Engineer: The target is pyocin activator protein PrtN, from Pseudomonadota: MALNINDFLWANYGPIMDSKAICKILHYPTVTALKMARSRGSLPFSPVTIEHRRGVFAMTNEIVEVLERIERERKLTTVSQKRRTEDTLA

The starting antibody Fv, numbered sequentially along each chain, is: VH: DVQLQESGPSLVKPSQTLSLTCSVTGDSISNQAWSWIRKFPGNRLEYMGYVSSEDFAVYNPSLKSRISITRDTSKNQYYLDLNSVTTEDTATYYCANMQGEYWGQGTLVTVSA VL: DIVLTQSPATLSVTPGNSVSLSCRASQSISSNLHWYQQKSHESPRLLIKYANTLMSGIPSRFSGSGSGTDFTLSINSVETEDFGMYFCQQMRSPHLTFGGGTKLEIK

Predicted complex (target, then binder):
């Protein structure tokens, strides 16, 4: 059964994810770590501001893109490692 | 099968708080996000807001600080509170899951003196 | 806010004929558009998600197309059970919005 990340995240979080959801999905250890990444400009997404609300927020569609990019990079790394292993054993 | 049912008063006086309950059966409310939508006379639909599977709520800006959406996972219910109502809040109120797959039957709430 | 403009406001059709309903967004929403049907005294029913994905249990005479700002719901060979209101909803911005609706009625 194929995982549909877009449907899963929208079903759970709707169009906006708050700091707790972002930490859970992108595996930041704490909300403070997420806030520090924002301050350093090292977030893999463009944070959004909600009027009169504090914290780091994200459009859910951008978090989906981050996860899809990570999966693409994992596949490319796996192919490269498999090719090197085969070359060595030859 | 997931089923939703709205409950609450059908008549509310101006300036009071409208309070509605959505009872969910067939799944835990912790498993997805849940919405409130209303339909005004004249068939105009308005998305009011939602609460996420992790208890984070987002509201329609036009309702500003008048709206609150909360939930009680032990009762498998979520709630709408709309403060300071006027006759313009007369509508049929629906609860639904975020993806719009399951809807309650709707409850008509009339705001009049 | 993203405004969705549905046209026509009312569409009269003889059963058996085909129709198209329009939804236009005030800015690009990519394919983040849902279509709902609402018959008298019933709750809305999700017909199509993400512009063109037909929901399970919805007859194949319904189809959706478009992306960006212009979207169309098509009903081939309208049946008497199809009469009622049709709404589009955008799922792009956090302030989710609906179109004003199109009433499909018997000619």
């Amino acid at each position: 059964m194929a995982l549909n990340i877009n449907d899963f995240l929208w079903a759970n979080y709707g169009p906006i994810m708050d700091s707790k959801a972002i930490c859970k999905i992108l595996h930041y250890p704490t909300v403070t770590a997420l806030k520090m990444a924002r301050s350093r400009g090292s977030l893999p997404f463009s944070p959004v501001t909600i009027e009169h609300r504090r914290g780091v927020f994200a459009m859910t569609n951008e978090i989906v893109e981050v996860l899809e990019r990570i999966e693409r990079e994992r596949k490319l790394t796996t192919v490269s490692q498999k090719r090197r292993t085969e070359d060595t054993l030859a | 099968d997931v089923q939703l049912q709205e409950s609450g008063p059908s008549l509310v006086k101006p300036s009071q708080t409208l309070s509605l309950t959505c009872s969910v059966t067939g799944d835990s409310i912790s498993n997805q996000a849940w919405s409130w939508i209303r339909k005004f006379p004249g068939n105009r639909l308005e998305y009011m807001g939602y609460v996420s599977s992790e208890d984070f709520a987002v509201y329609n800006p036009s309702l500003k600080s008048r709206i609150s959406i909360t939930r009680d996972t032990s009762k498998n219910q979520y709630y709408l509170d709309l403060n300071s109502v006027t006759t313009e809040d007369t509508a049929t109120y629906y609860c639904a899951n975020m993806q719009g797959e399951y809807w309650g039957q709707g409850t008509l709430v009339t705001v009049s003196a | 806010d993203i405004v969705l403009t549905q046209s026509p406001a009312t569409l009269s059709v003889t059963p058996g004929n085909s129709v198209s309903l329009s939804c236009r967004a005030s800015q690009s929403i990519s394919s983040n558009l849902h279509w709902y049907q609402q018959k008298s005294h019933e709750s809305p029913r999700l017909l199509i998600k993400y512009a063109n994905t037909l929901m399970s249990g919805i007859p194949s005479r319904f189809s959706g197309s478009g992306s960006g700002t212009d979207f169309t719901l098509s009903i081939n060979s309208v049946e008497t059970e199809d009469f009622g209101m049709y709404f589009c909803q955008q799922m792009r911005s956090p302030h989710l919005t609906f179109g004003g609706g199109t009433k499909l009625e018997i000619k």

Analyst: All structures and binding effects here are computed predictions, not measurements.

Engineer: Heavy-chain S52, in CDR-H2, rests against target Y13. What does S52G do?

Analyst: Predicted affinity decreases sharply, and no reliable binding arrangement emerges. Glycine removes the side chain and may make the loop too flexible.

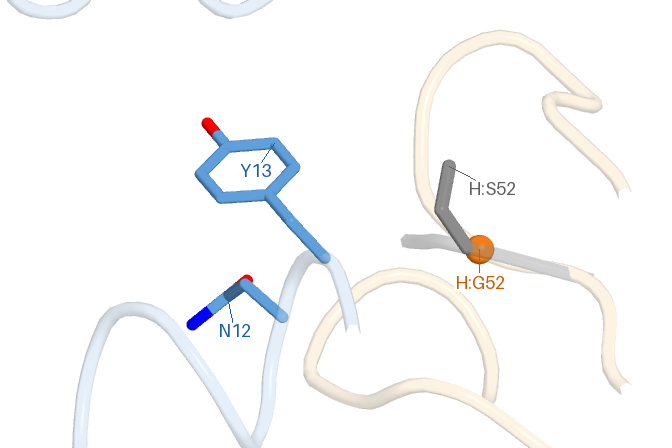
Heavy-chain S52G overlaid on the earlier pose near target N12 and Y13, with old side chains gray, new ones orange and target residues blue. Here and below, any dashes link polar atoms that lie close in one sampled model; the text follows the consensus of the predictions, so the two can differ.

Engineer: Next is heavy-chain A33S with light-chain R92H. A33 forms a backbone-to-backbone hydrogen bond with target A11, while R92 grazes target M59 and N61.

Analyst: The pair brings a large decrease in predicted affinity. The complex becomes uncertain, and neither mutation can be singled out.

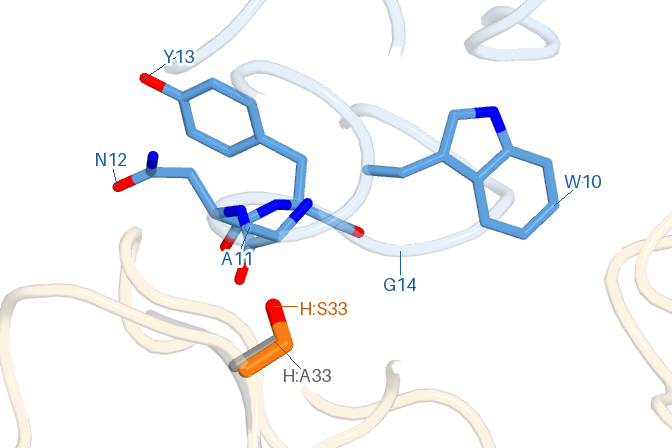
Heavy-chain A33S overlaid on the earlier pose, near target W10, A11 and N12.

Engineer: Heavy-chain F56 lies against target D18, R53 and F57. How about F56V?

Analyst: Predicted affinity decreases steeply. No dependable pose remains, perhaps because valine is too short to cover the surface the ring spans.

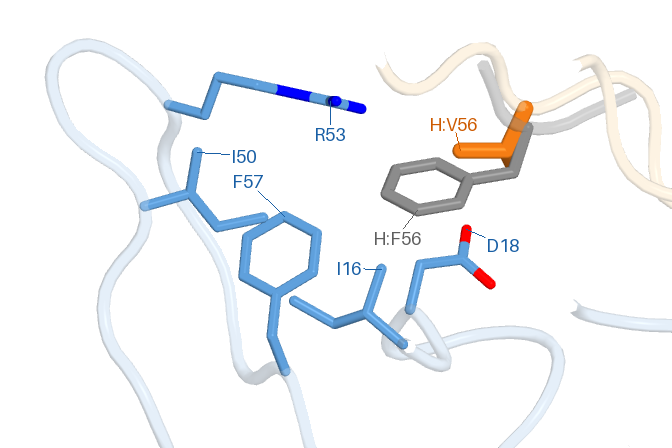
Heavy-chain F56V with target D18, R53 and F57.

Engineer: And heavy-chain F56Y at that same site, with light-chain N32H? N32 only brushes target N61.

Analyst: Predicted affinity increases, making this the working design. Y56 hydrogen-bonds to the backbone of target Y13 and I16 and meets I16, M17 and D18. H32 skims target N6 and N61, while heavy-chain S52 loosens against target Y13. The added hydrogen bonds may help, but either mutation could be responsible.

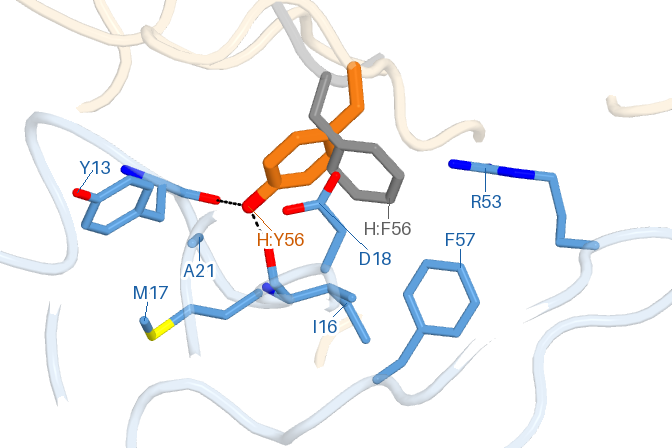
Heavy-chain F56Y with target Y13, I16, M17 and D18.

Engineer: Heavy-chain A57 hydrogen-bonds through its backbone to target R53. What happens with A57W?

Analyst: There is a large decrease in predicted affinity. Tryptophan keeps the bond and leans on target R53, but light-chain L96 loses target W10. The bulk may shift how the antibody sits.

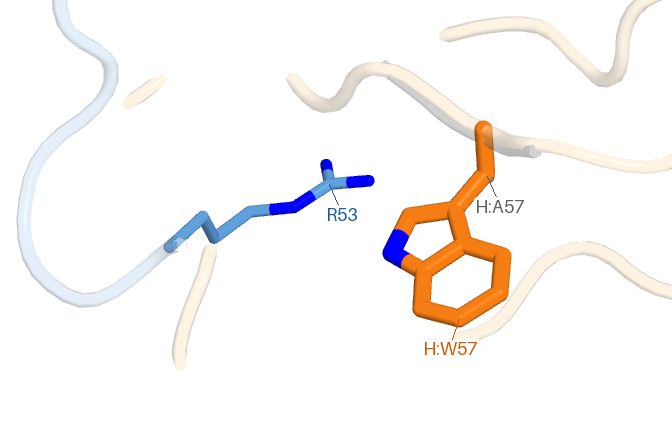
Heavy-chain A57W beside target R53.

Engineer: What about light-chain H32T, given histidine's faint contact with target N6 and N61?

Analyst: Predicted affinity decreases. Threonine makes no lasting contact with the target, so histidine's longer reach seems useful even at the rim.

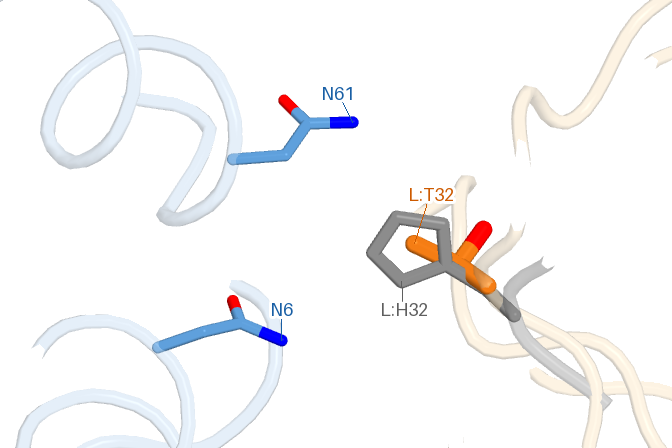
Light-chain H32T near target N6 and N61.

Engineer: Heavy-chain S52 now only grazes target N12 and Y13. How does S52G fare here?

Analyst: Again predicted affinity decreases sharply, leaving the pose unresolved. With so little direct contact to lose, serine may matter mainly for loop shape.

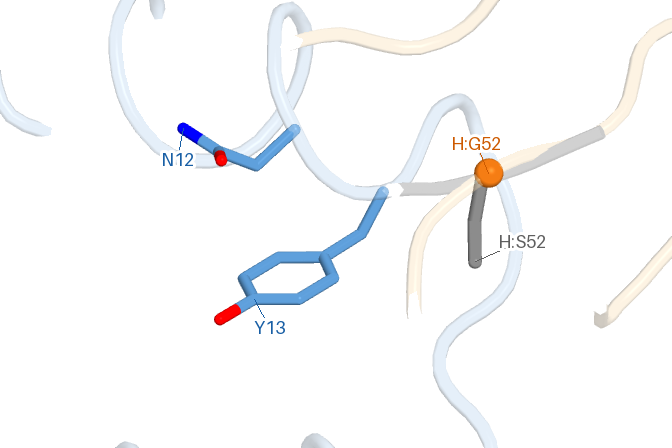
Heavy-chain S52G overlaid on the earlier pose, near target N12 and Y13.

Engineer: Light-chain L96, in CDR-L3, sits against target W10 and P15. And L96Y?

Analyst: That variant decreases predicted affinity. Tyrosine retains both contacts, and heavy-chain E54 gains one with target A21, so the contacts do not explain the result.

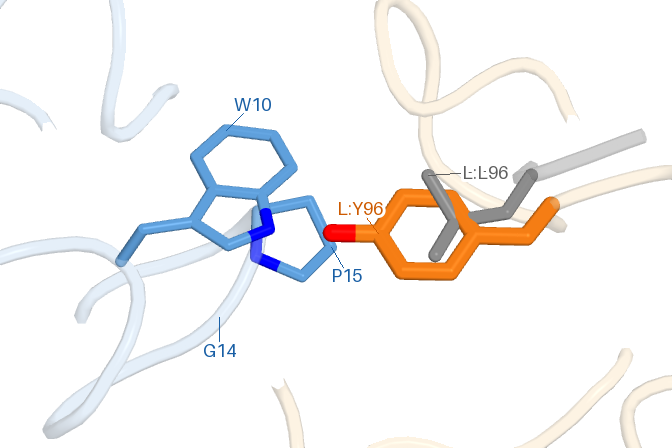
Light-chain L96Y with target W10, G14 and P15.

Engineer: Heavy-chain Y56 bonds to the backbone of target Y13 and I16 and touches I16, M17 and D18. What does Y56R give?

Analyst: A steep decrease in predicted affinity, with no convincing pose. Arginine might pair with target D18, but it lacks the aromatic ring and brings positive charge near target R53.

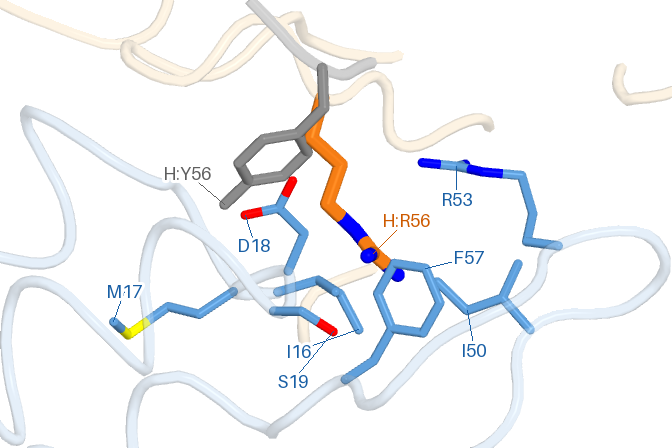
Heavy-chain Y56R overlaid on the earlier pose, near target I16, D18 and R53.

Engineer: Take heavy-chain Q32T/S53N/Y56R with light-chain R92Q. Q32 brushes target A11 and N12, S53 hydrogen-bonds to N12's backbone and side chain, and Y56 sits as before. R92's backbone now bonds to target N61.

Analyst: Predicted affinity decreases greatly, and the placement is unreliable. Y56R does that alone, so this says little about the others.

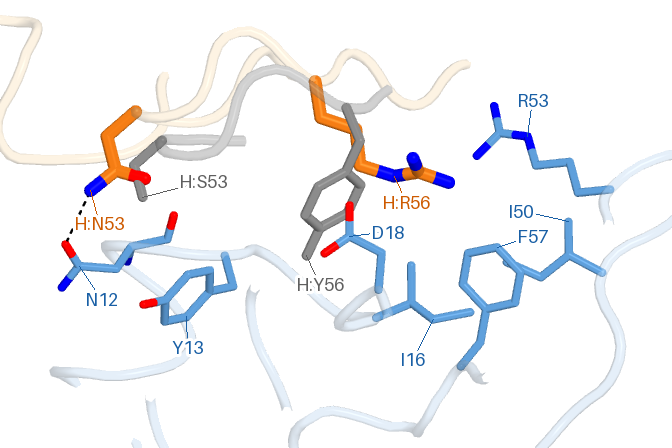
Heavy-chain Y56R and S53N with target N12, Y13, D18 and R53.

Engineer: What of heavy-chain S52G with light-chain M91F? S52 skims target N12 and Y13, and M91 lies against target W10.

Analyst: The decrease in predicted affinity is large. No clear pose forms, as with S52G alone, so phenylalanine's own effect stays unknown.

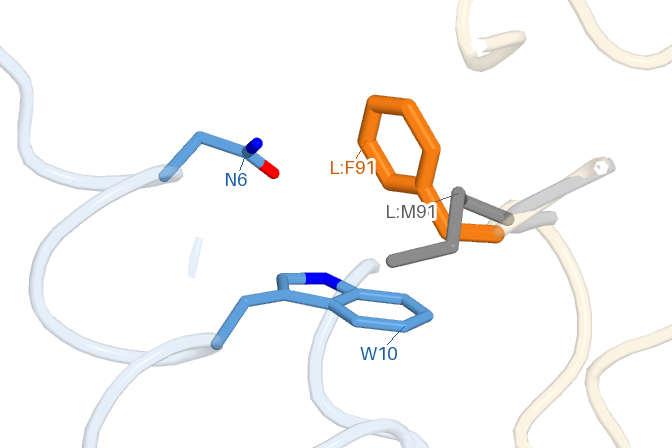
Light-chain M91F overlaid on the earlier pose, near target N6 and W10.

Engineer: Consider heavy-chain A33T/S53Q/Q99N with light-chain P94R. A33 bonds to target A11 and S53 to target N12. Q99 touches target W10 and A11, and P94 target I16 and M59.

Analyst: Together they decrease predicted affinity sharply. The model cannot settle on a complex. Crowding near target N12 or charge against a hydrophobic patch could contribute, but neither is isolated.

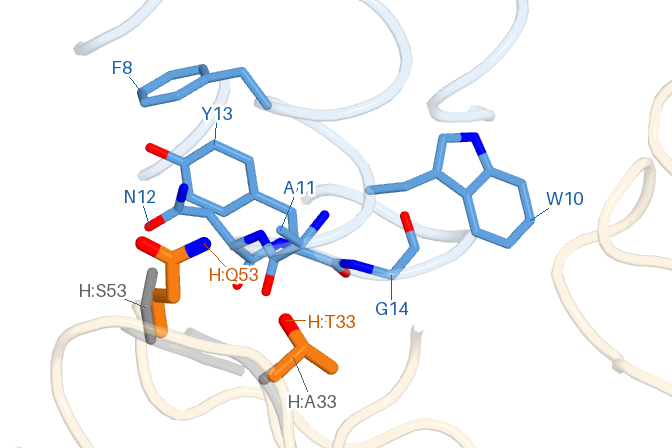
Heavy-chain S53Q and A33T overlaid on the earlier pose, near target A11, N12 and Y13.

Engineer: How about heavy-chain S53D with light-chain R92G, where the old residues hydrogen-bond to target N12 and N61, respectively?

Analyst: Predicted affinity decreases heavily, without a trustworthy pose. Aspartate may disrupt the bonding around target N12, or glycine may loosen CDR-L3.

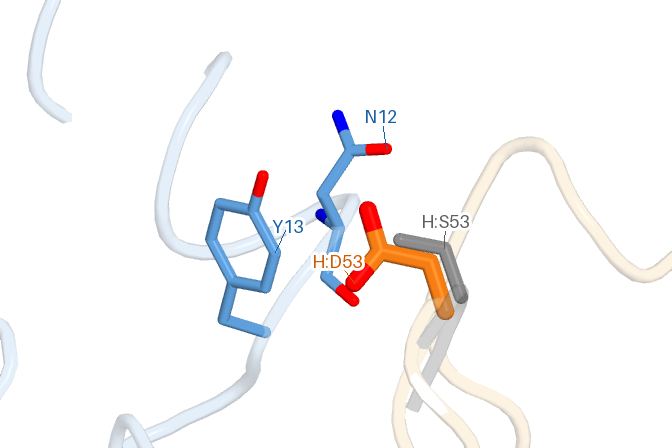
Heavy-chain S53D overlaid on the earlier pose, near target N12 and Y13.

Engineer: Light-chain P94 rests on target I16 and M59. What does P94M do?

Analyst: It increases predicted affinity and joins the working design. Methionine meets the same residues, and its longer, flexible side chain probably fits this hydrophobic patch more closely.

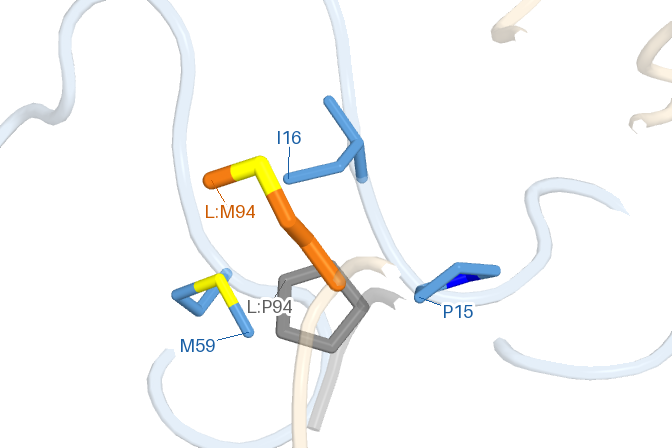
Light-chain P94M with target P15, I16 and M59.

Engineer: Now heavy-chain S53T/E54D/Y56F/V58L. S53 bonds to target N12, and E54 touches target Y13 and forms a salt bridge with target K24. Y56 bonds to the backbone of target Y13 and I16, and V58 touches I16.

Analyst: Predicted affinity increases, and all four enter the working design. T53 preserves the bonds to target N12. D54 keeps target Y13 but loses the salt bridge and approaches the like-charged target D18. F56 gives up its hydrogen bonds and lies against target I16, D18, I50 and F57. L58 adds target I50, and heavy-chain S52 regains target Y13. Better hydrophobic packing may outweigh the polar losses, though no single mutation can take credit.

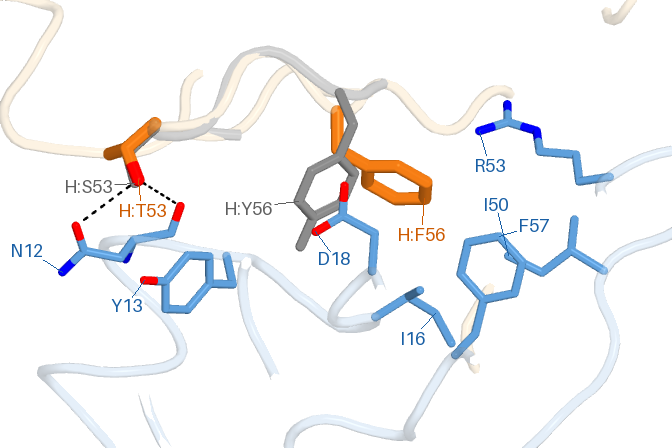
Heavy-chain Y56F and S53T with target N12, I16, I50 and F57.

Engineer: Next, heavy-chain I29V/A57T with light-chain M91L/M94I. I29 has no persistent target contact, and A57's backbone bonds to target R53. M91 touches target W10 and bonds through its backbone to target N61, while M94 covers target I16 and M59.

Analyst: Predicted affinity is essentially unchanged, so the working design stays. These positions keep their contacts, suggesting tolerance for modest swaps. Elsewhere, heavy-chain D54, L58 and Q99 lose target Y13, I16 and W10, respectively.

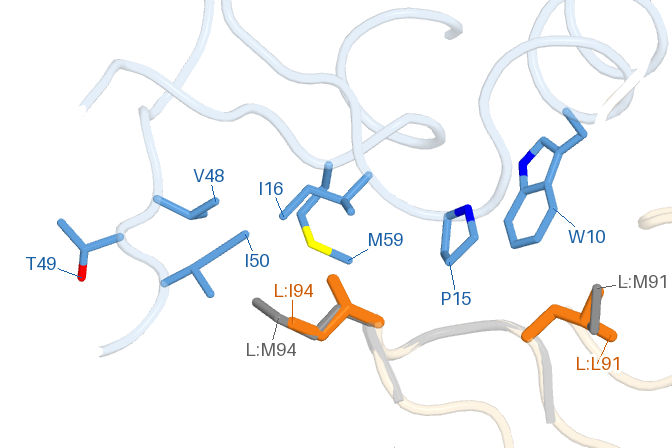
Light-chain M94I and M91L with target W10, I16 and M59.

Engineer: Heavy-chain F56 meets target I16, D18, I50 and F57. What about F56W?

Analyst: A large decrease in predicted affinity follows. Tryptophan keeps those contacts and adds target R53, but heavy-chain D54 loses target Y13 and L58 loses target I16. The larger ring may displace its neighbors.

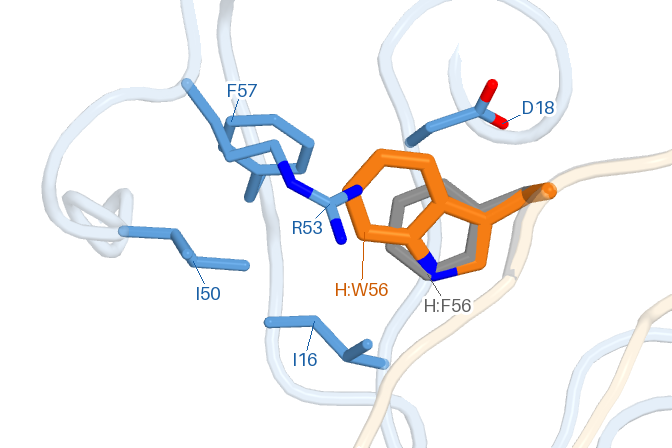
Heavy-chain F56W with target I16, I50, R53 and F57.

Engineer: And heavy-chain Y50M/L58E? Y50 hydrogen-bonds to the backbone of target Y13 and I16 and covers Y13, G14 and P15. L58 touches target I16 and I50.

Analyst: Predicted affinity decreases sharply. M50 loses the hydrogen bonds and target G14, E58 loses target I50, and heavy-chain D54 loses target Y13. Heavy-chain F56 gains target R53 and light-chain Y50 settles against target N6, apparently without compensating. Both the missing hydroxyl and the charge beside hydrophobic residues could hurt.

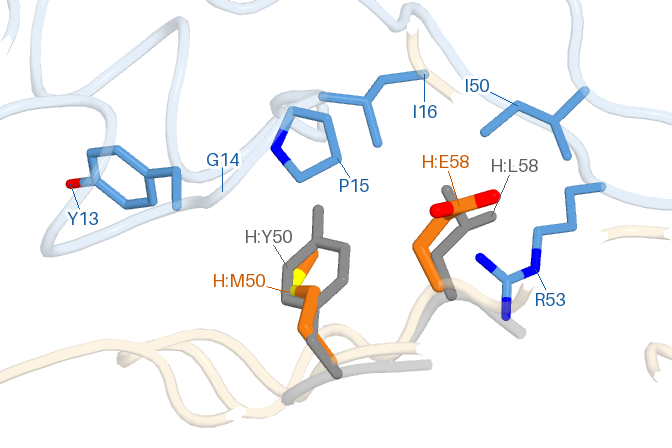
Heavy-chain Y50M and L58E with target Y13, P15, I16 and I50.

Engineer: Which design comes out best overall?

Analyst: The one carrying heavy-chain S53T/E54D/V58L and light-chain N32H/P94M, with heavy-chain F56 restored. Its modelled interface is confident, and predicted affinity increases greatly over the start: VH: DVQLQESGPSLVKPSQTLSLTCSVTGDSISNQAWSWIRKFPGNRLEYMGYVSTDDFALYNPSLKSRISITRDTSKNQYYLDLNSVTTEDTATYYCANMQGEYWGQGTLVTVSA VL: DIVLTQSPATLSVTPGNSVSLSCRASQSISSHLHWYQQKSHESPRLLIKYANTLMSGIPSRFSGSGSGTDFTLSINSVETEDFGMYFCQQMRSMHLTFGGGTKLEIK

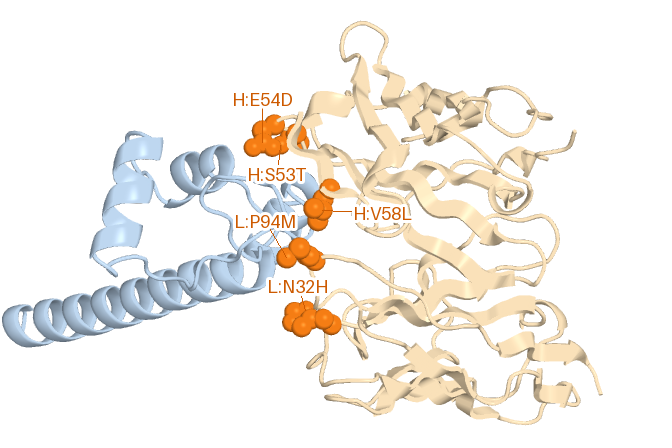
The final complex, with the target pale blue, the binder pale orange and side chains that differ from the start as orange spheres.

Engineer: So what does this target want from a binder?

Analyst: The predictions favor close coverage of target W10 through I16 and the nearby I50, F57 and M59. On the heavy chain, A33 and a small hydroxyl residue at 53 hydrogen-bond to target A11 and N12, Y50 bonds to the target backbone, and M98 and Q99 cover target W10. Position 52 favors serine over glycine, 56 suits phenylalanine or tyrosine, and 58 accommodates leucine.

On the light chain, they favor methionine over proline at 94, aliphatic side chains at 91 and 96, and histidine over threonine at 32. K49 pairs with target D7, and Y50 bonds to target N6.

They disfavor valine, arginine or tryptophan at heavy-chain 56, tryptophan at heavy-chain 57 and tyrosine at light-chain 96. Charge beside target I16 is suspect, though untested alone. In these models, fit appears to matter more than added bulk.